# Shaping a nanobody against FliS

The target is the flagellar biosynthetic protein FliS from Polynucleobacter. Its site is mostly helical, with a small contribution from a loop. All structures and binding outcomes here are computed predictions, not measurements.

Target sequence: MNKAALKYADGNNLTSVMAADARELIVLIHERIFDHLTTAKKALENDQMPADSFVKASDLIIKGLLGCLDYKKGKEIAENLSVIYLWSIQELISARAERSADKVQDVINTLTPLYEAWVEISDRV

Starting nanobody: QVQLQESGGGLVQAGGSLRLSCAASGSDVSDAIMGWYRQAPGKQREFVAISYGAILIYAGSVKGRFTISRDNAKNTVYLQMNSLEPEDTAVYYCNVIKDMEMYWGQGTQVTVSA

Structure prediction before any mutation:
Amino acid sequence: MNKAALKYADGNNLTSVMAADARELIVLIHERIFDHLTTAKKALENDQMPADSFVKASDLIIKGLLGCLDYKKGKEIAENLSVIYLWSIQELISARAERSADKVQDVINTLTPLYEAWVEISDRV
Amino acid sequence: QVQLQESGGGLVQAGGSLRLSCAASGSDVSDAIMGWYRQAPGKQREFVAISYGAILIYAGSVKGRFTISRDNAKNTVYLQMNSLEPEDTAVYYCNVIKDMEMYWGQGTQVTVSA
Repeated sequence: MNKAALKYADGNNLTSVMAADARELIVLIHERIFDHLTTAKKALENDQMPADSFVKASDLIIKGLLGCLDYKKGKEIAENLSVIYLWSIQELISARAERSADKVQDVINTLTPLYEAWVEISDRV
Repeated sequence: QVQLQESGGGLVQAGGSLRLSCAASGSDVSDAIMGWYRQAPGKQREFVAISYGAILIYAGSVKGRFTISRDNAKNTVYLQMNSLEPEDTAVYYCNVIKDMEMYWGQGTQVTVSA
């Protein structure tokens, strides 16, 4: 059982790191990230360089997610989420440099359970 | 291109303190993610701390003991390490993420004796 997934599935922990009125925005931001990641992956599978998609996905993670966590209220949970988002940014940099569709998929796989947890919380409100 | 030069490592007894510095050159890094990672013998490199604008993030194992700070005028990031434990022994690496590029320093050895 993945301990990180258990923390993501706990809606009370996630509500401690994000204001209620921002939760729908966070869901939308993840969906735009996945749109850009999916575009990047498909382009790489067709031997195209999707530089714009990498930049847009990275900017959404940095400015939309990492920069919006409430580190004062959320402390440990905000730190754990930040580590995951920071890893995602670093992996995307590597995916772009190596032209690796597999690394793009790894980021999608890592962010998916976070996205699902945010969707679950947004539906309760 | 960004070049990183680390300094401040060394040998210290448990309970002691060290201050690491990482000077960046080649580009202004005021808008960059800057941070510290460490790698102990036989282990994978692990996150220690980052600074991005007003955001400061620490690994749980160092929170309360380590403080990251930066001086944008000197293009430099610092890691103040207090209450050092033998488990903090590692090579410490400076990291900069700017413009979808990732840069690493050469590393500085920190050794904490019991």

Numbering is sequential along each chain rather than by an antibody scheme. Mutations are always in the binder, and each candidate is made from and compared with the incumbent, the best design so far.

## 1. Positions 50 and 102

Problem: Ile50 in CDR2 grazes target Leu86, and Met102 in CDR3 packs against target Gln90 and Ile93. Is p.Ile50Tyr/p.Met102Gln a weaker or stronger partner?

Solution: Stronger, by prediction, and it becomes the incumbent. Tyr50 rests on Leu86, while Gln102 keeps methionine's contacts and adds a hydrogen bond to Gln90. Pairing two amides may help, but neither mutation is tested alone.

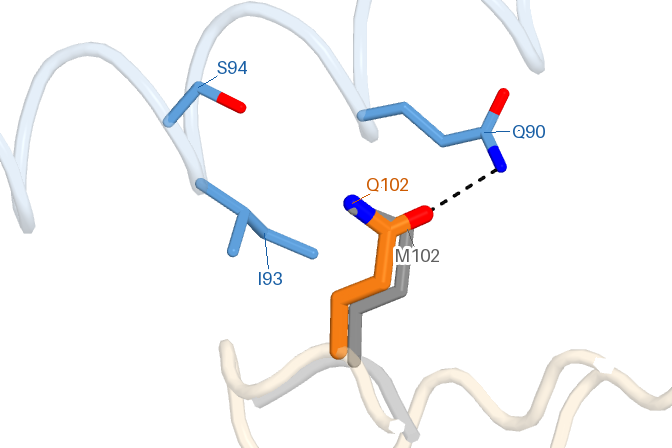
The p.Met102Gln site, with the old side chain gray, the new one orange, and target Gln90, Ile93 and Ser94 blue. Dashes in these pictures mark polar contacts in a single prediction; some don't hold up in repeat predictions, and the text doesn't count them.

## 2. Positions 33 and 101

Problem: Ile33 in CDR1 lies against target Ile62 and Leu86, and Glu101 in CDR3 forms a salt bridge with target Arg96. Is p.Ile33Ser/p.Glu101Ala binding stronger or weaker?

Solution: Weaker, the prediction says. Ser33 only brushes Ile62, and alanine cannot form the salt bridge. Lost hydrophobic cover, lost charge pairing or both could be responsible.

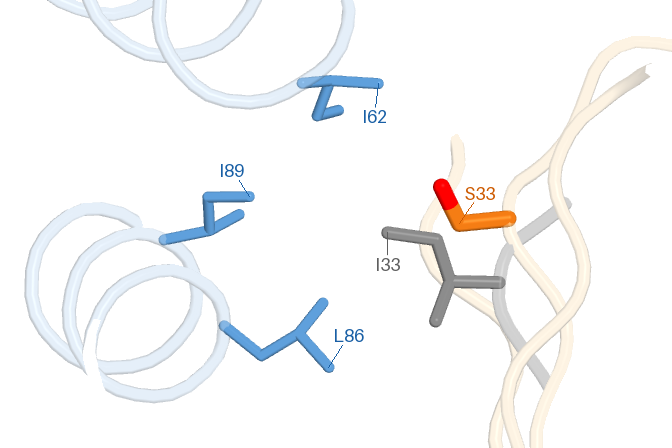
p.Ile33Ser beside target Ile62, Leu86 and Ile89.

## 3. Position 55

Problem: Ile55 in CDR2 leans on target Tyr71. Does p.Ile55Asn help, hurt or do nothing?

Solution: It helps predicted binding and is carried forward. Asn55 only skims target Leu66 and Leu69, and binder Glu101 loses its salt bridge, so the contacts do not explain the gain.

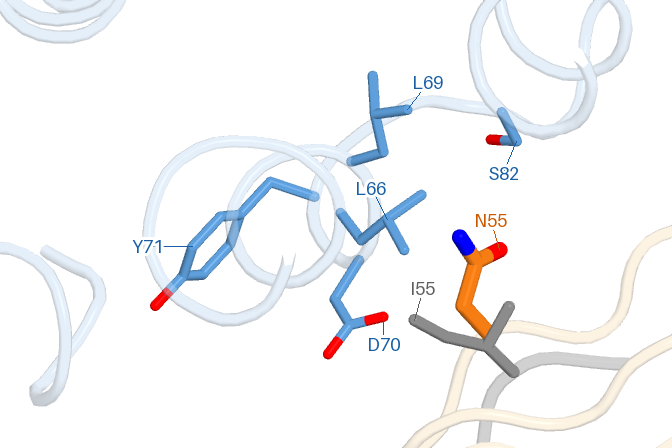
p.Ile55Asn near target Leu66, Leu69, Tyr71 and Ser82.

## 4. Positions 57 and 98

Problem: Ile57 in CDR2 meets target Glu79 and Ser82, while Lys98 in CDR3 has no lasting contact. Could p.Ile57Thr/p.Lys98Leu boost affinity?

Solution: No, predicted binding stays about level, and the incumbent stands. Thr57 keeps both contacts and Leu98 finds none. Threonine, branched like isoleucine, seems an adequate substitute.

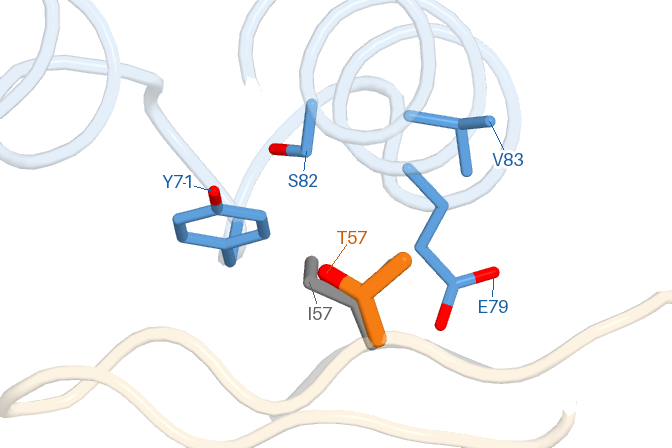
p.Ile57Thr with target Tyr71, Glu79, Ser82 and Val83.

## 5. Positions 50, 54 and 57

Problem: In CDR2, Tyr50 rests on target Leu86, Ala54 has no steady partner, and Ile57 meets target Glu79 and Ser82. How would p.Tyr50Ile/p.Ala54Trp/p.Ile57Thr change engagement?

Solution: It strengthens modelled engagement, and all three mutations enter the incumbent. Ile50 and Thr57 preserve the contacts, and Trp54 makes no steady one. Binder Asn55 now hydrogen-bonds to Ser82, so the loop may sit more favorably, though no single mutation can be credited.

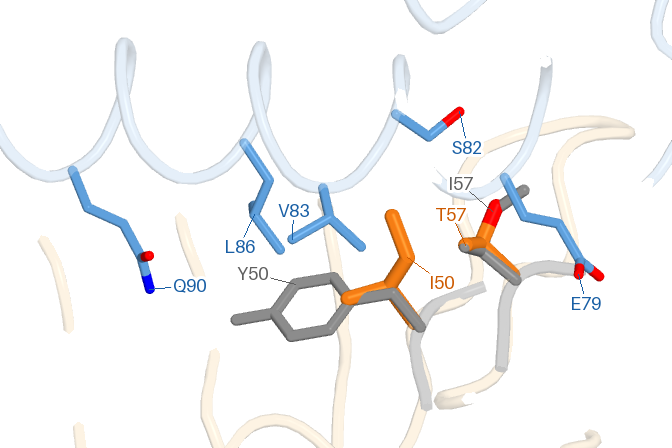
p.Tyr50Ile/p.Ile57Thr facing target Glu79, Ser82, Val83 and Leu86.

## 6. Position 52

Problem: Tyr52 in CDR2 covers target Ile62, Leu66 and Gly67. Is p.Tyr52Ala a weaker or stronger partner?

Solution: Weaker, as modelled. Ala52 reaches only Leu66. A methyl group probably cannot replace a broad ring lying across this patch, where glycine leaves room for a close approach.

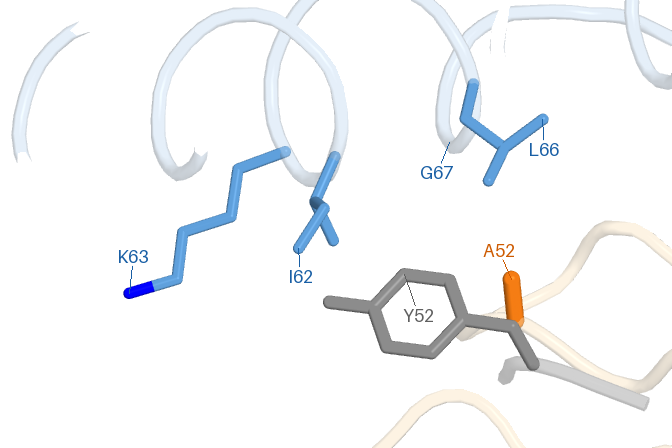
p.Tyr52Ala opposite target Ile62, Leu66 and Gly67.

## 7. Positions 33, 52 and 57

Problem: Ile33 and Tyr52 share target Ile62 and Leu66, Tyr52 also covers target Gly67, and Thr57 meets target Glu79 and Ser82. Is p.Ile33Thr/p.Tyr52His/p.Thr57Ser binding stronger or weaker?

Solution: Far weaker, by prediction. Thr33 merely grazes target Leu86, His52 retains only Ile62, and Ser57 trades its packing for a hydrogen bond to target Tyr71. Binder Asn55 loses its bond to Ser82. These smaller, polar residues probably leave the hydrophobic patch poorly covered.

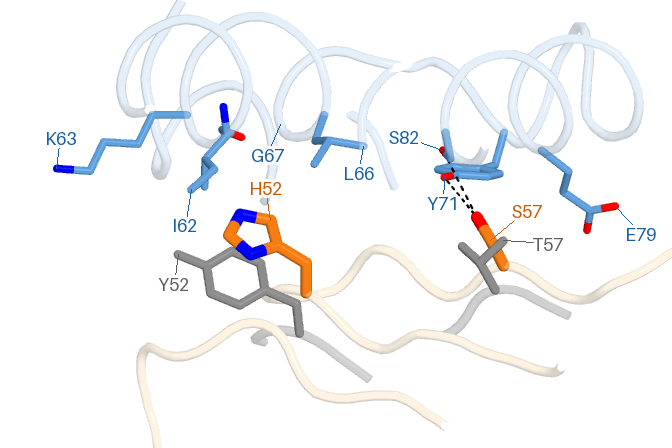
p.Tyr52His/p.Thr57Ser with target Ile62, Leu66, Tyr71 and Ser82.

## 8. Position 97

Problem: Ile97 in CDR3 nestles against target Ile89, Gln90 and Ile93. Does p.Ile97Ser help, hurt or do nothing?

Solution: It hurts predicted binding. Ser97 hardly reaches Gln90 and Ile93, and binder Gln102 loses its hydrogen bond. Serine is likely too small and polar for a place between two isoleucines.

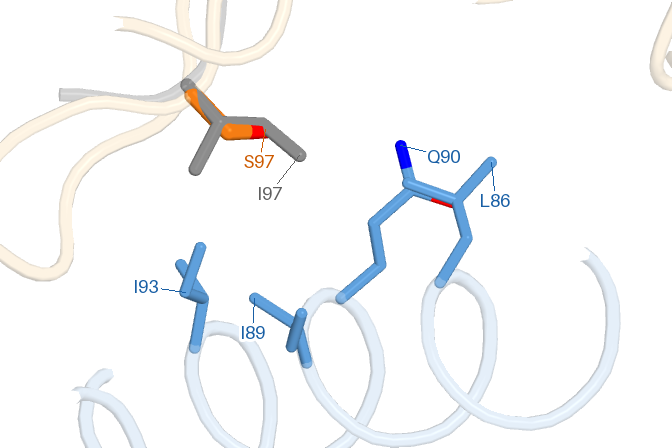
p.Ile97Ser beside target Ile89, Gln90 and Ile93.

## 9. Positions 33 and 58

Problem: Ile33 packs against target Ile62 and Leu66, and Tyr58 in CDR2 brushes target Glu79. Could p.Ile33His/p.Tyr58His boost affinity?

Solution: No, computed binding falls sharply. His33 holds only Ile62, His58 remains marginal, and binder Tyr52 slips off target Gly67. A polar ring may fit this aliphatic patch badly, although position 58 could share the blame.

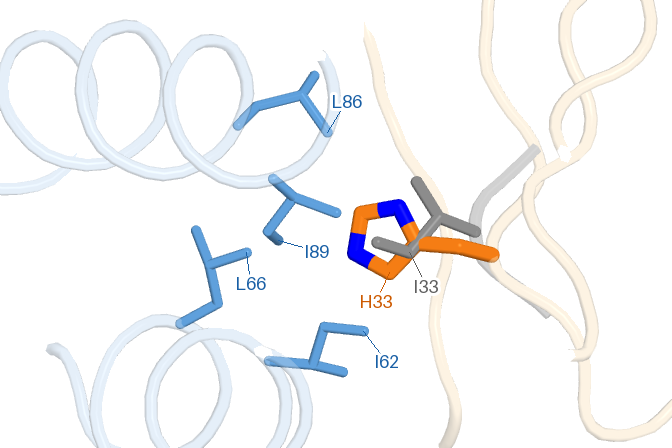
p.Ile33His among target Ile62, Leu66, Leu86 and Ile89.

## 10. Positions 52, 100 and 101

Problem: Tyr52 covers target Ile62, Leu66 and Gly67. In CDR3, Met100 spans target Phe54, Val55, Ser58, Ile93 and Arg96, while Glu101 grazes Ile93. How would p.Tyr52Thr/p.Met100Pro/p.Glu101Phe change engagement?

Solution: It greatly weakens modelled engagement. Thr52 has no steady contact, Pro100 keeps only Arg96, and Phe101 stays peripheral. Binder Asn55 also loses its hydrogen bonds. Shorter side chains at 52 and 100 probably uncover two patches at once.

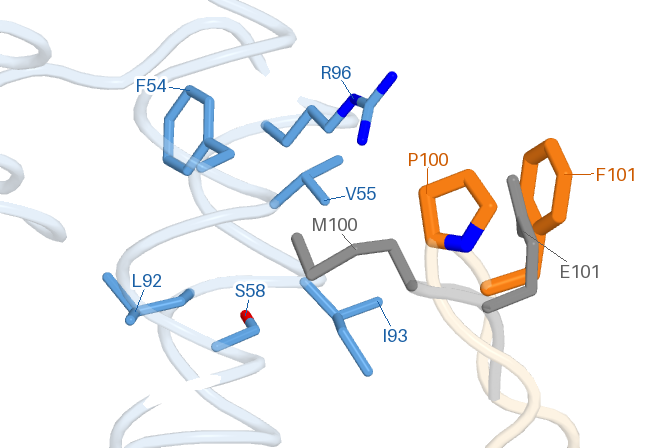
p.Met100Pro/p.Glu101Phe near target Phe54, Val55, Ile93 and Arg96.

## 11. Positions 55 and 57

Problem: Asn55 hydrogen-bonds to target Ser82 and the backbone of target Leu66, while Thr57 meets Ser82 and target Glu79. Is p.Asn55Ile/p.Thr57Leu a weaker or stronger partner?

Solution: Much weaker, by prediction. Leu57 keeps its neighbors, but Ile55 leans on target Tyr71, and binder Phe47 loses target Leu86. Isoleucine's side chain cannot hydrogen-bond, which likely removes an anchor for the loop.

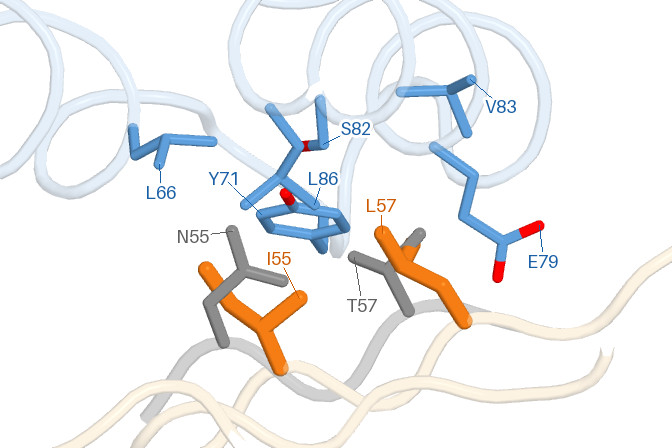
p.Asn55Ile/p.Thr57Leu with target Leu66, Tyr71, Glu79 and Ser82.

## 12. Positions 55, 98 and 102

Problem: Asn55 bonds to target Leu66 and Ser82, Lys98 has no steady partner, and Gln102 bonds to target Gln90 while touching target Ile93. Is p.Asn55Ile/p.Lys98Leu/p.Gln102Met binding stronger or weaker?

Solution: Far weaker, the model predicts. Ile55 packs against target Leu66, Gly67 and Tyr71, Met102 against Gln90 and Ile93, and Leu98 against nothing steadily. Nonpolar packing apparently fails to replace the amides' hydrogen bonds.

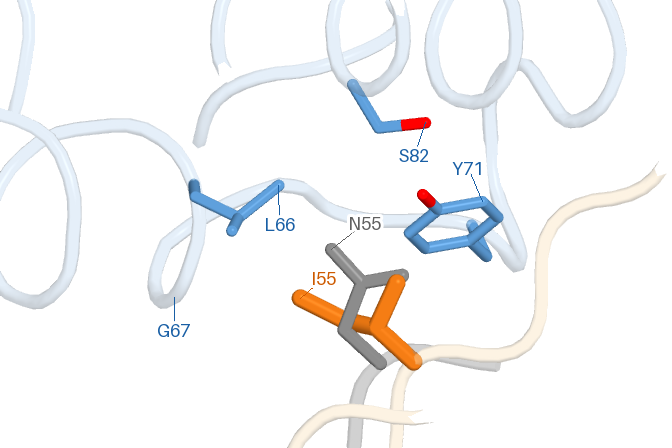
p.Asn55Ile beside target Leu66, Gly67, Tyr71 and Ser82.

## 13. Positions 33, 55 and 95

Problem: Ile33 touches target Ile62 and Leu66, Asn55 bonds to Leu66 and target Ser82, and Asn95 in CDR3 skims target Gln90. Does p.Ile33Tyr/p.Asn55Ser/p.Asn95Leu help, hurt or do nothing?

Solution: It badly hurts predicted binding. Tyr33 adds target Leu86 to its contacts, but binder Tyr52 leaves target Gly67, and Leu95 stays marginal. Ser55 only brushes target Tyr71 and may be too short to bridge asparagine's partners.

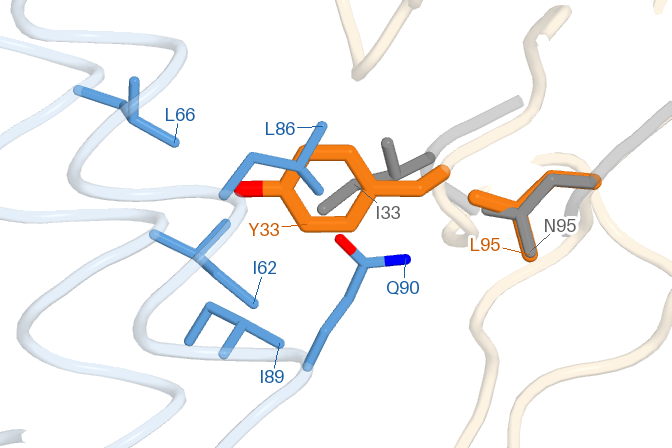
p.Ile33Tyr/p.Asn95Leu facing target Ile62, Leu66, Leu86 and Gln90.

## 14. Position 97

Problem: Ile97 sits against target Ile89, Gln90 and Ile93. Could p.Ile97Gln boost affinity?

Solution: No, expected binding drops. Gln97 keeps Gln90 but loses both isoleucines. Glutamine is longer than serine and also falls short, suggesting that nonpolar character matters here.

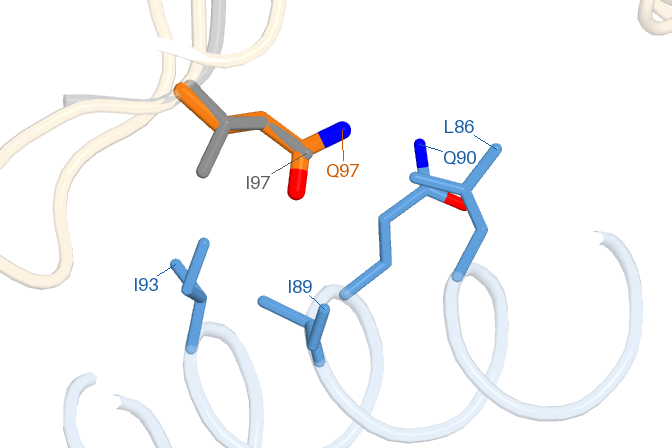
p.Ile97Gln with target Ile89, Gln90 and Ile93.

## 15. Positions 52, 97 and 99

Problem: Tyr52 covers target Ile62, Leu66 and Gly67, Ile97 meets target Ile89, Gln90 and Ile93, and Asp99 in CDR3 grazes target Arg96. How would p.Tyr52Trp/p.Ile97Arg/p.Asp99Asn change engagement?

Solution: Predicted engagement is far weaker. The complex cannot be modelled reliably, so the new contacts are unknown. A bulkier ring at 52 or a charge among isoleucines might be disruptive.

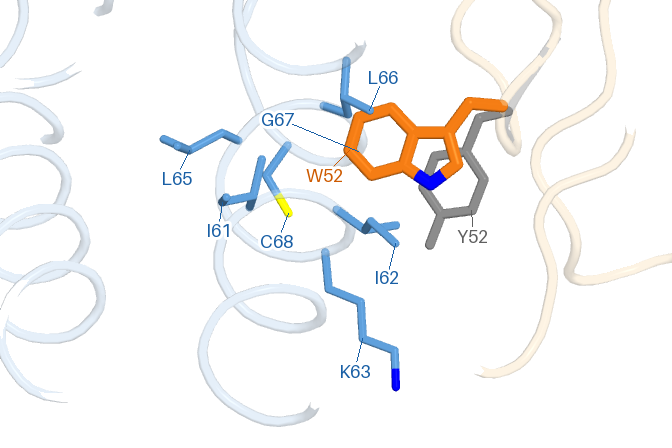
p.Tyr52Trp, laid onto the earlier design's pose, near target Ile62, Leu66 and Gly67.

## 16. Position 97

Problem: Ile97 contacts target Ile89, Gln90 and Ile93. Is p.Ile97Tyr a weaker or stronger partner?

Solution: Much weaker, as computed. Tyr97 packs against target Ile62, Ile89 and Ile93 and hydrogen-bonds to target Ser58, so its contacts do not explain the loss. The long, rigid ring may suit the space less well than compact isoleucine.

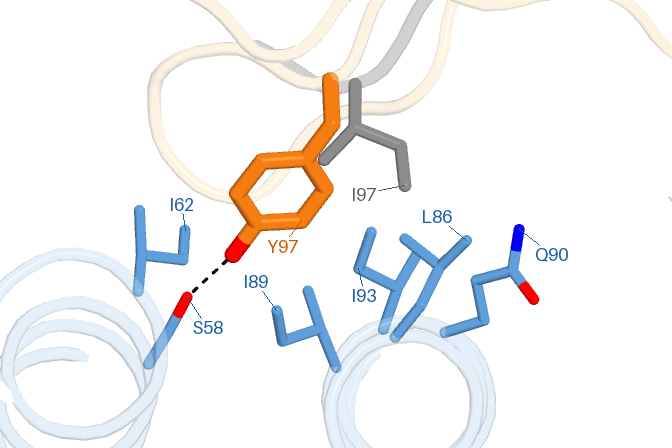
p.Ile97Tyr among target Ser58, Ile62, Ile89 and Ile93.

## 17. Positions 52, 56 and 58

Problem: In CDR2, Tyr52 covers target Ile62, Leu66 and Gly67, while Leu56 and Tyr58 brush target Glu79. Is p.Tyr52Leu/p.Leu56Lys/p.Tyr58Trp binding stronger or weaker?

Solution: Weaker, by prediction. Leu52 keeps only Leu66, and Lys56 finds no steady partner. Trp58 reaches Gly67 and target Tyr71, and binder Trp54 meets target Ile62 and Lys63, but binder Asn55 loses its hydrogen bonds. The loop seems to settle less favorably.

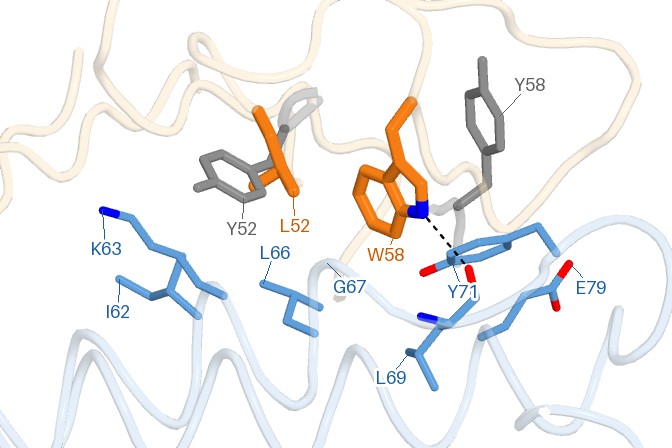
p.Tyr52Leu/p.Tyr58Trp with target Ile62, Leu66, Gly67 and Tyr71.

## 18. Positions 52, 55 and 99

Problem: Tyr52 covers target Ile62, Leu66 and Gly67, Asn55 bonds to Leu66 and target Ser82, and Asp99 grazes target Arg96. Does p.Tyr52Phe/p.Asn55Asp/p.Asp99Ser help, hurt or do nothing?

Solution: It severely hurts predicted binding, and no trustworthy pose emerges. Aspartate lacks asparagine's hydrogen-bond donor, which may matter beside the target backbone, but the other mutations could contribute.

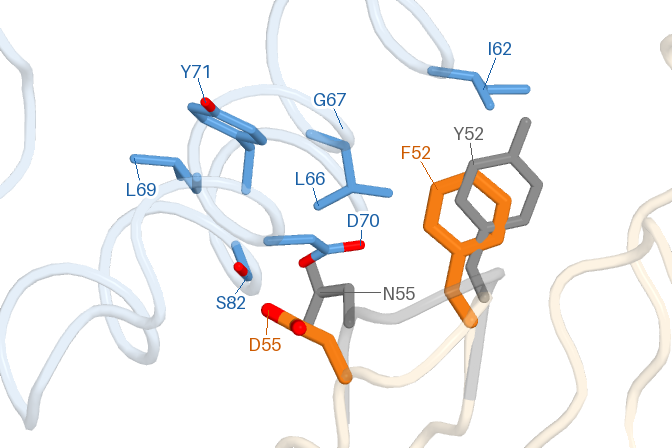
p.Tyr52Phe/p.Asn55Asp near target Ile62, Leu66, Gly67 and Ser82.

## What the target wants

The best design is candidate 5, which differs from the start by p.Ala54Trp/p.Ile55Asn/p.Ile57Thr/p.Met102Gln. It has a confidently modelled interface and is predicted to bind far better.

Final nanobody: QVQLQESGGGLVQAGGSLRLSCAASGSDVSDAIMGWYRQAPGKQREFVAISYGWNLTYAGSVKGRFTISRDNAKNTVYLQMNSLEPEDTAVYYCNVIKDMEQYWGQGTQVTVSA

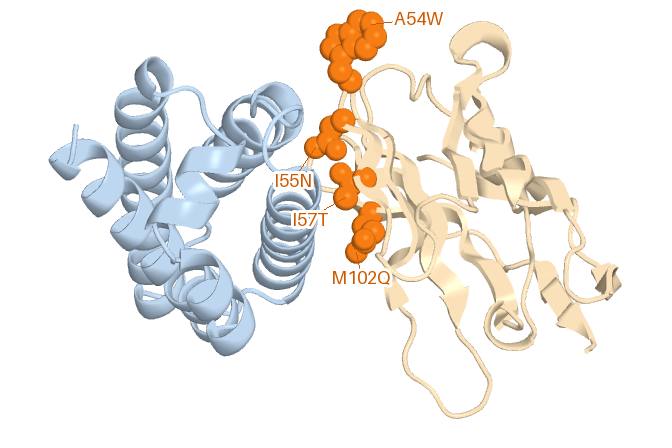
The final complex, with the target pale blue, the binder pale orange, and side chains that differ from the start as orange spheres.

The predictions favor well-fitted hydrophobic cover: binder Ile33 and Tyr52 over target Ile62 and Leu66, compact Ile97 against target Ile89 and Ile93, and long, flexible Met100 reaching target Phe54 and Val55. Evidence is most direct at 52 and 97, since 33 and 100 change only alongside other positions.

They also favor neutral amides at the polar spots: binder Asn55 bridging target Ser82 and the Leu66 backbone and, less certainly, Gln102 pairing with target Gln90. Binder Thr57 suits target Glu79 and Ser82, while either isoleucine or tyrosine at 50 can cover target Leu86.

The binder's framework, never mutated here, supplies Tyr37 bonding to target Gln90, Phe47 against target Val83 and Leu86, and Lys63 in a salt bridge with target Glu79.

The predictions argue against shrinking 52, putting polar or bulky side chains at 33 or 97, and giving up the amide at 55, even when a replacement offers new contacts.